Researcher: How does a binder grip a helical surface where greasy side chains lie among charged ones? It has to cover the hydrophobic parts without stranding a charge away from water. That is the problem at this site on an acyl-CoA dehydrogenase from Rhodospirillales.

The target sequence is: MVGRSAVIRRQLTLAINAALGDETRYAAKLQAGGDFGAAKLAWAAIAEIRLALGSCASHDDDVYALHLGESLMDKRRDYLDLWDDPDGIGTSSFSRILDLVDSVT

The starting nanobody is: QVQLVESGGGLVQAGGSLRLSCAASGSSGSIDVAGWYRQAPGKQREVVATSISPGHIKYADSVKGRFTISRDNDKNTVDLQMNNLKPEDTADYYCRAAFITSGGTLFYYWGQGTQVTVSS

Computed backbone of the complex, before any changes:
Amino acid sequence: MVGRSAVIRRQLTLAINAALGDETRYAAKLQAGGDFGAAKLAWAAIAEIRLALGSCASHDDDVYALHLGESLMDKRRDYLDLWDDPDGIGTSSFSRILDLVDSVT
Amino acid sequence: QVQLVESGGGLVQAGGSLRLSCAASGSSGSIDVAGWYRQAPGKQREVVATSISPGHIKYADSVKGRFTISRDNDKNTVDLQMNNLKPEDTADYYCRAAFITSGGTLFYYWGQGTQVTVSS
Repeated sequence: MVGRSAVIRRQLTLAINAALGDETRYAAKLQAGGDFGAAKLAWAAIAEIRLALGSCASHDDDVYALHLGESLMDKRRDYLDLWDDPDGIGTSSFSRILDLVDSVT
Repeated sequence: QVQLVESGGGLVQAGGSLRLSCAASGSSGSIDVAGWYRQAPGKQREVVATSISPGHIKYADSVKGRFTISRDNDKNTVDLQMNNLKPEDTADYYCRAAFITSGGTLFYYWGQGTQVTVSS
């Protein structure tokens, strides 16, 4: 029997992995279209999100989304400092995942 | 150790032009993201222009149409062509460059700055 926090965490993780699938297809489209610089940045954001998922995995279920959100906000800030575009490549990937995190916190 | 060195600053009359250049040394790869920032006395540093690729360039509204950022990945340089300069463009100008590892981590560096003074 799993608790409500465990169910919420599992559902959040599934939603994030689905969104990362979409982000991966977008990065692959940029690369296939020859925009290697933009593709590299898109891939970097995906990699950072996956690292955050792995590094937050050891937290208890009831605080998991909070810690994941804090980690991703820090990384999004780094991208905003470089790009200064909240809809820019990479920054939008963090925002999409943070919207999912916010939906359960 | 990565170093960014700016050049091309100086004193110019309003309406004039300057070209700033920034060269990266000590890196194992080409610049992945480049930008120019400026800081006027008593103000916060602000972004002027950023470049990921020819199709992904962004300018501050205050310089759009007057400034052009360009990159040369073979020389590992990023330049800022500044035309129709105004006294309000007076600032210290800083190059910034980011390098992305194969693991997707961003490392970024600041240059030391170059002074631009636009007299009326």

Modeller: All structures and binding outcomes here are computed, with nothing measured. Numbering runs sequentially along each chain, without an antibody scheme. At the start, binder V33, I52, I100 and L106 gather around target L41, while binder D32 and K58 form salt bridges with target K40 and D85, respectively.

Researcher: What happens to binding if we go with R96P in CDR3?

Modeller: Predicted binding gets weaker. Binder R96 hydrogen-bonds to the backbone of target D81 and rests against target L82. Proline cannot donate that bond and restricts its own backbone, which may explain why the variant has no reliable placement. The starting design remains the current lead.

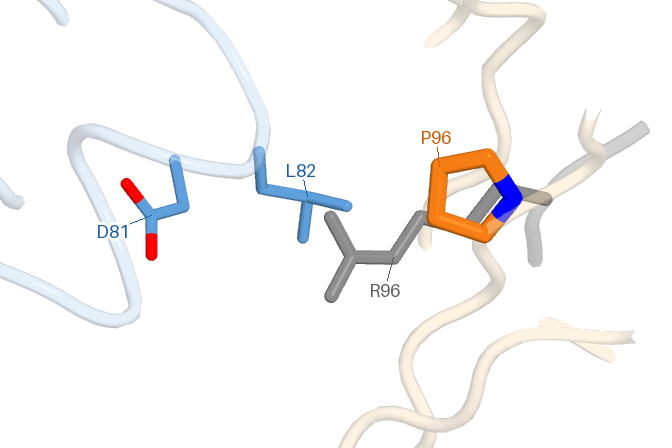
R96P beside target D81 and L82, with the old side chain gray, the new one orange and target residues blue. Throughout, dashed lines are the polar contacts of just the one model drawn; the discussion ignores those that don't recur across predictions.

Researcher: If S53Y+R96W were made, in CDR2 and CDR3, would binding suffer?

Modeller: Yes, severely, by prediction. Binder S53 hydrogen-bonds to target D35, and binder R96 to the target backbone. Bulky rings may be unable to reproduce those bonds, but the modelled complex is too uncertain to show that, or to divide the blame.

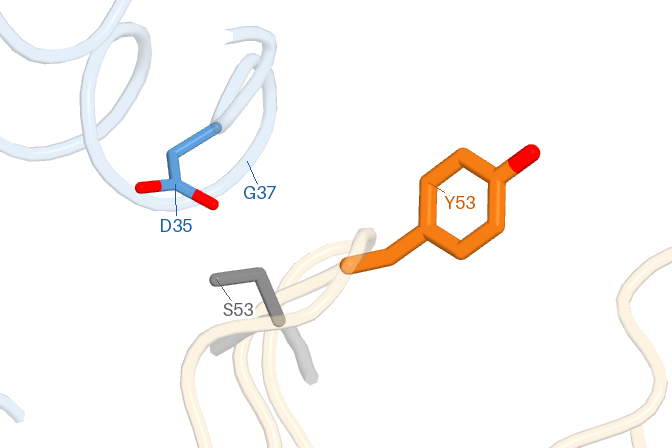
S53Y beside target D35 and G37.

Researcher: Tell me what I100Y in CDR3 does to affinity.

Modeller: It lowers predicted affinity. Binder I100 nestles against target K40, L41 and A44. A longer, flat tyrosine may fit that stretch of helix poorly, though its own contacts cannot be assigned with confidence.

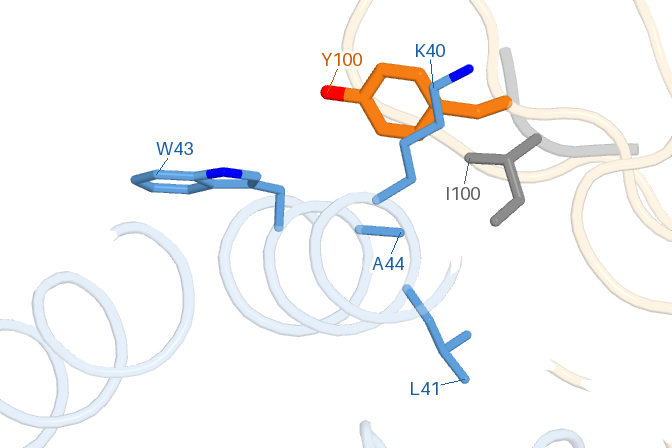
I100Y beside target K40, L41, W43 and A44.

Researcher: Is binding preserved, improved or reduced following T50Y in CDR2?

Modeller: Improved, in the prediction. Threonine only grazes target L82 and W83, whereas tyrosine lies against W83 and hydrogen-bonds to target D85. A ring tipped with a hydroxyl seems to suit this aromatic and acidic pair. Binder V47 also switches from target D84 to W83, while binder I52 loses target W83 and binder I100 loses target A44. The T50Y design becomes the current lead.

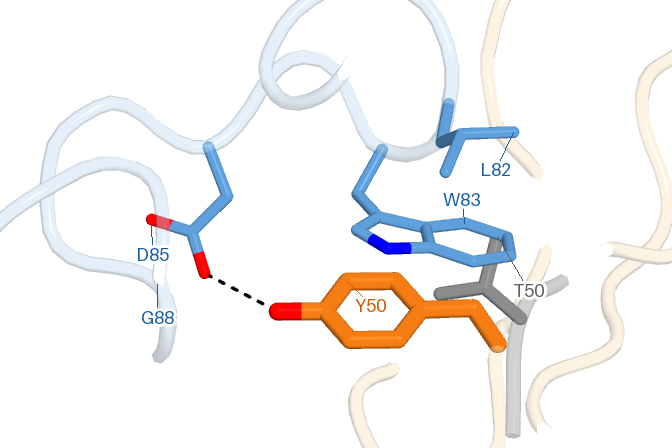
T50Y beside target L82, W83, D85 and G88.

Researcher: Good or bad for binding: Y108H in CDR3?

Modeller: Neither, as computed. Both rings lean on target L82, so that contact does not appear to need tyrosine specifically. The current lead keeps Y108.

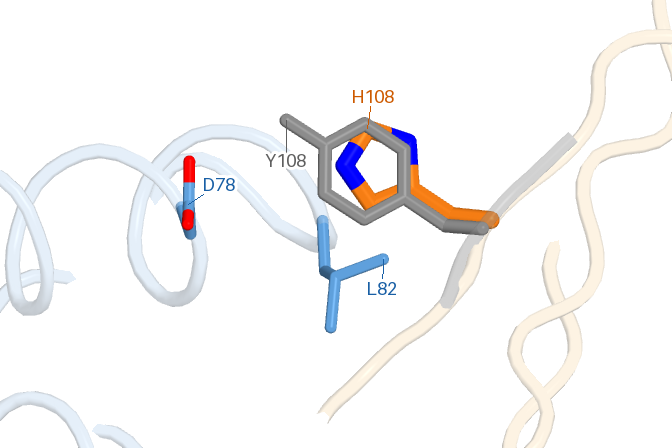
Y108H beside target D78 and L82.

Researcher: What happens to binding with A34I+I100W, in CDR1 and CDR3?

Modeller: It is predicted to weaken. Binder position 34 only skims target W83 either way. Binder I100 touches target K40 and L41, while tryptophan reaches target L41, A44, Y79 and L82, hydrogen-bonds to Y79, and bonds through its backbone to K40. These richer contacts do not explain the decline, and neither substitution is kept.

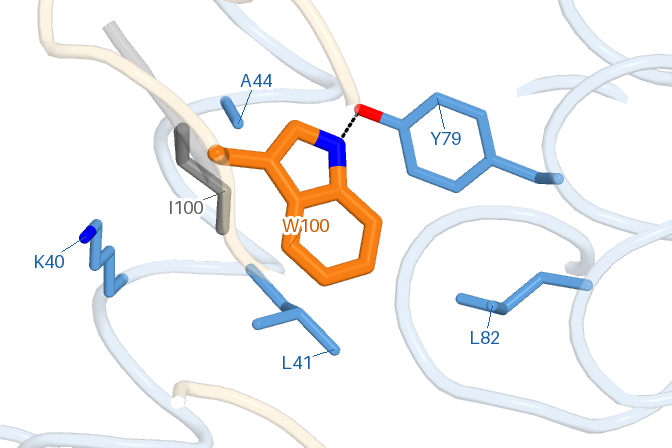
I100W beside target K40, L41, A44, Y79 and L82.

Researcher: If D32Q were made in CDR1, would binding suffer?

Modeller: Yes, the predicted loss is large. Binder D32 sits against target K40 and forms a salt bridge with it. Glutamine is polar but neutral, and the variant finds no dependable binding position. That suggests the charge pair helps anchor the nanobody.

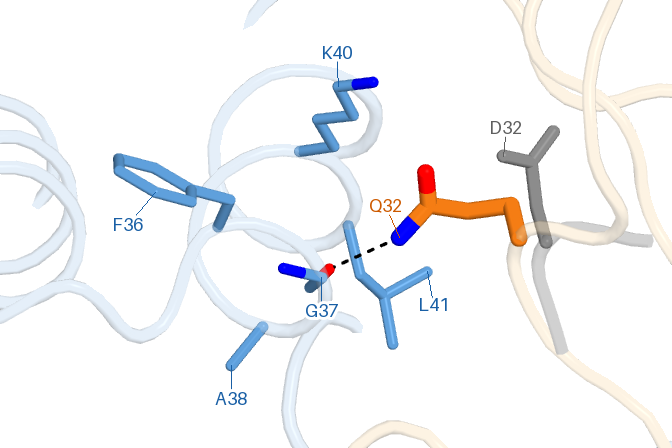
D32Q beside target F36, G37, A38, K40 and L41.

Researcher: Tell me what L106W in CDR3 does to affinity.

Modeller: It lowers the expected affinity. In the current lead, binder L106 contacts target Y79. Tryptophan adds target L41 and L82, but elsewhere binder K58 stops resting against target D85. Accommodating the large ring may disturb the fit across the interface, and leucine stays.

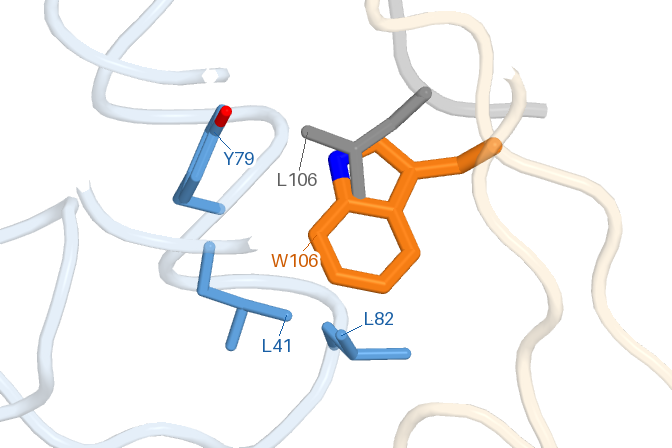
L106W beside target L41, Y79 and L82.

Researcher: Is binding preserved, improved or reduced following I52Y+H56W in CDR2?

Modeller: Sharply reduced, by prediction. Binder I52 fits against target A38 and L41, while binder H56 hydrogen-bonds to target D35 and touches target A38 and I89. Enlarging both may overcrowd this patch. The variant's placement is uncertain, and the substitutions cannot be judged separately.

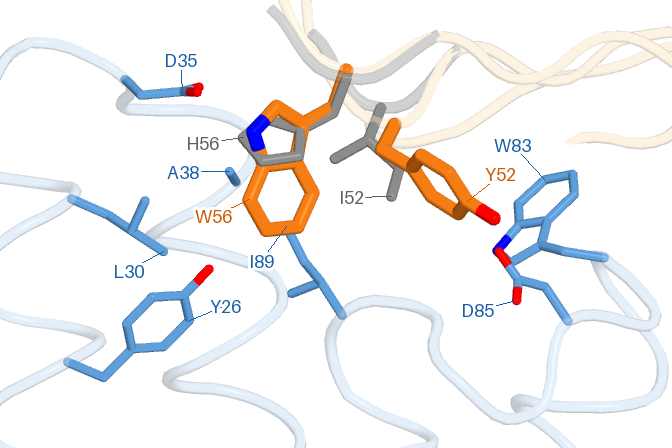
I52Y+H56W laid onto the earlier design's pose, near target residues including D35, A38, W83 and I89.

Researcher: Good or bad for binding: Y50T+H56R, also in CDR2?

Modeller: Bad, as modelled. Arginine keeps contact with target A38 and I89 and makes a salt bridge with target D35, but binder S53 loses its bond to that aspartate. Threonine gives up the tyrosine's hold on target W83 and D85, and binder V47 loses W83 too. Since T50Y helps on its own, reversing it probably contributes, leaving the arginine's effect unclear. The current lead is unchanged.

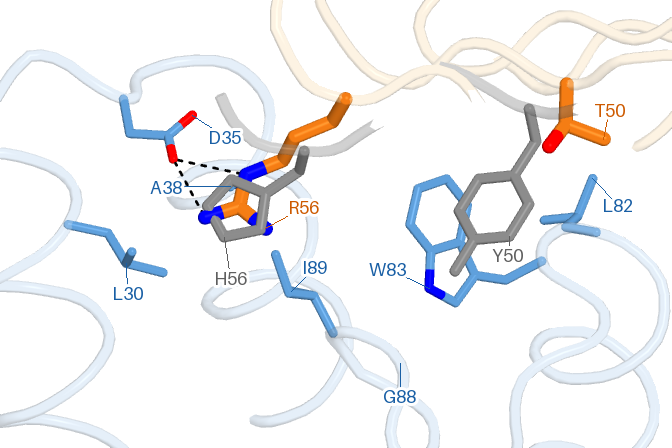
Y50T+H56R near target residues including D35, A38, L82, W83 and I89.

Researcher: What happens to binding if we go with I52V+Y108G, in CDR2 and CDR3?

Modeller: It is predicted to improve. Valine keeps the contacts with target A38 and L41, while glycine all but lets go of target L82. Meanwhile, binder I100 regains target A44 and binder L106 regains target L41. Removing bulk may let CDR3 settle against the helix, although neither substitution can be credited alone. Both join T50Y in the current lead.

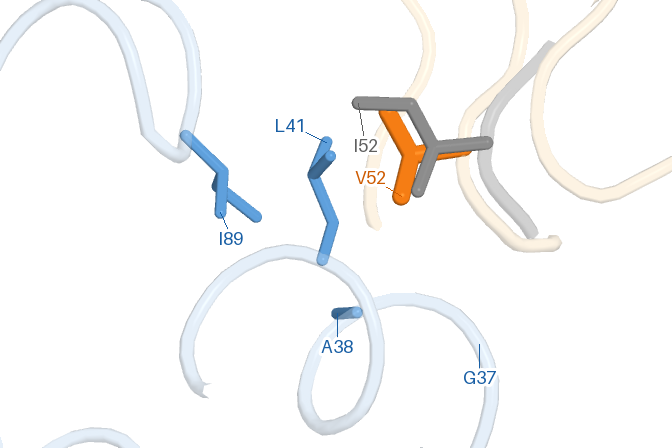
I52V beside target G37, A38, L41 and I89.

Researcher: If G35Y+Y50V were made, in CDR1 and CDR2, would binding suffer?

Modeller: Yes, predicted binding falls steeply. Binder G35 lies at the edge of target W83, whereas its replacement hydrogen-bonds to the backbone of target D78. Valine loses the contacts binder Y50 makes with target W83 and D85. The nanobody shifts, with binder R96 now pairing with target D78, while binder D32 no longer leans on target K40 and binder Y37 loses its bond to the backbone of target L82. The new contacts apparently cannot repay those losses.

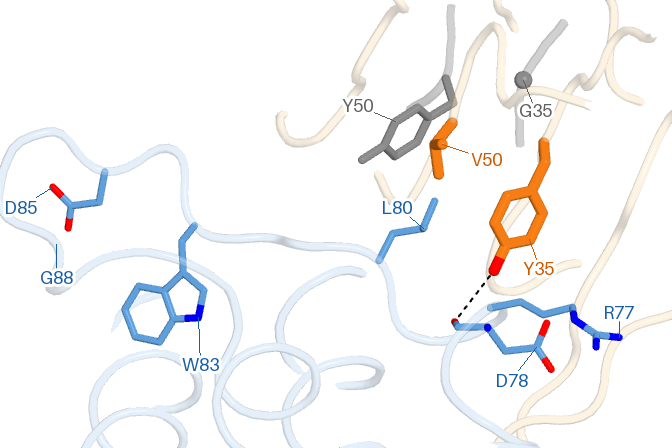
G35Y+Y50V near target residues including D78, W83 and D85.

Researcher: Tell me what R96D in CDR3 does to affinity.

Modeller: It greatly lowers predicted affinity, and no trustworthy complex emerges. In the current lead, binder R96 bonds to the backbone of target D81 and lies along target L82 and W83. Aspartate is short, cannot donate that bond and brings negative charge toward an acidic stretch. Together with the proline and tryptophan variants, this suggests that arginine's reach and donor groups matter.

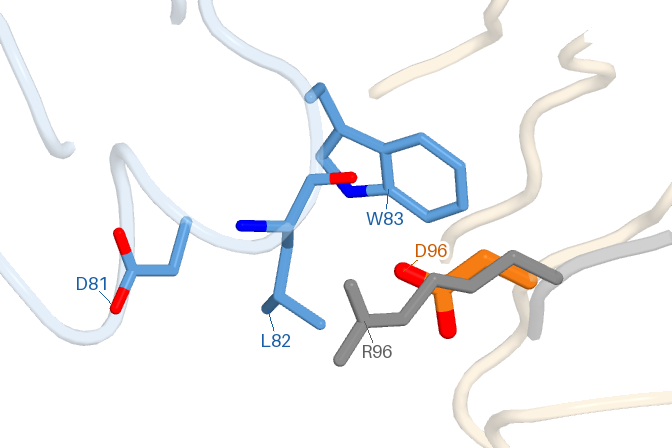
R96D laid onto the earlier design's pose, beside target D81, L82 and W83.

Researcher: Is binding preserved, improved or reduced following G104W+T105R in CDR3?

Modeller: Improved, as computed. Glycine hardly reaches the target, while tryptophan covers target W43, A44 and A47, where small alanines plausibly leave room for a broad ring. Arginine replaces threonine's hydrogen bond to target E48 with a salt bridge, though it approaches the like charge of target K75. Binder Y37 also gains a bond to the backbone of target W83. Both substitutions enter the current lead, with their separate shares unknown.

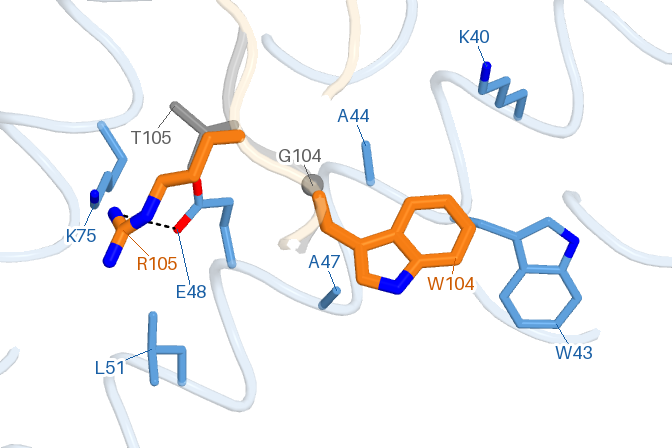
G104W+T105R near target residues including W43, A44, A47, E48 and K75.

Researcher: Good or bad for binding: G55K in CDR2?

Modeller: Neither, since predicted binding is about the same. Glycine brushes target D35, and lysine only brushes target G33 and D35. No salt bridge forms despite the nearby acid, and the current lead keeps glycine.

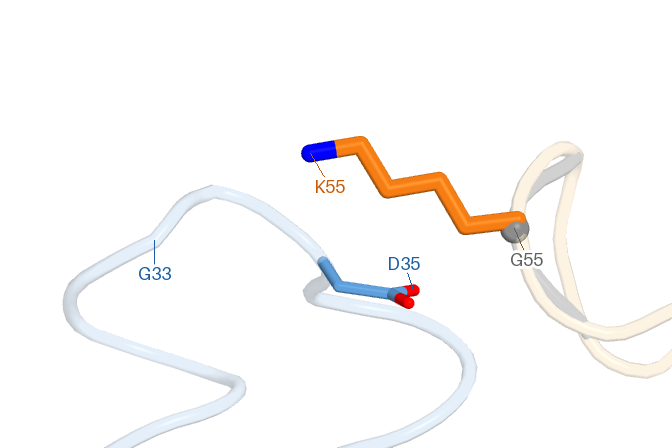
G55K beside target G33 and D35.

Researcher: What happens to binding with G103S in CDR3?

Modeller: Nothing much, in the prediction. Neither residue makes lasting contact with the target, so the added hydroxyl has no apparent partner there. The substitution is not carried forward.

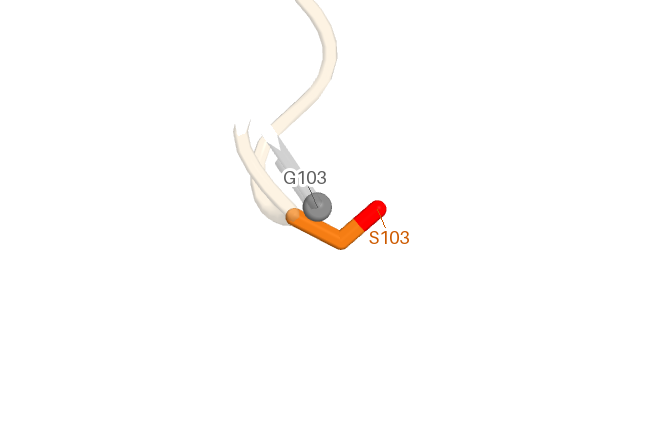
G103S, with no target residue close enough to be drawn.

Researcher: If Y50T+W104S were made, in CDR2 and CDR3, would binding suffer?

Modeller: Yes, the expected loss is large. Threonine surrenders the close contacts with target W83 and D85, and serine cannot cover target W43, A44 and A47. In the binder framework, Y37 loses its packing with target L82 and W83, and V47 with W83. Removing both rings probably loosens separate patches at once, though this trial does not isolate W104S.

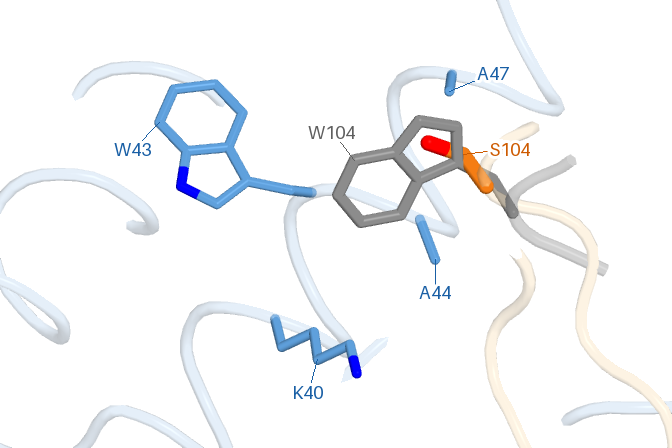
W104S beside target K40, W43, A44 and A47.

Researcher: Which design comes out best overall?

Modeller: The one carrying T50Y+I52V+G104W+T105R+Y108G. It is predicted to bind far better than the start, and its interface is modelled with confidence.

Its sequence is: QVQLVESGGGLVQAGGSLRLSCAASGSSGSIDVAGWYRQAPGKQREVVAYSVSPGHIKYADSVKGRFTISRDNDKNTVDLQMNNLKPEDTADYYCRAAFITSGWRLFGYWGQGTQVTVSS

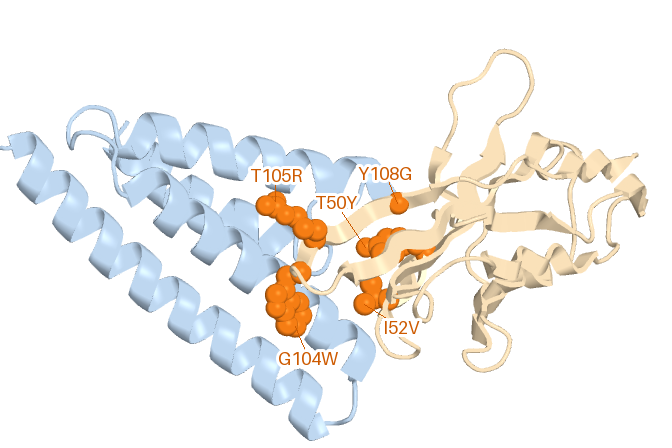
The whole final complex, with the target pale blue, the binder pale orange and side chains that differ from the start as orange spheres.

Researcher: So what does this target want from a binder?

Modeller: The predictions favor aromatic rings where small residues leave target surface uncovered: binder Y50 at target W83 and D85, and binder W104 over target W43, A44 and A47, introduced together with R105 facing target E48. Around target L41, they favor moderate aliphatic side chains, as in binder V33, V52, I100 and L106. Binder position 108 can do without a ring, at least alongside V52.

They also favor keeping the polar anchors: an acid at binder position 32 for target K40, and arginine at 96 for the backbone of target D81. Supporting these, binder S53 and H56 bond to target D35, binder K58 pairs with target D85, and framework Y37 bonds to the backbone of target L82 and W83.

They disfavor removing those anchors or the ring at binder position 50. Variants with large aromatics at binder positions 100 or 106 fare worse, as do combinations placing them at 35, 52, 53 or 56, while the substitutions at 55 and 103 offer little. Extra contacts alone do not guarantee better predicted binding, so judge each by what happens to the rest of the interface.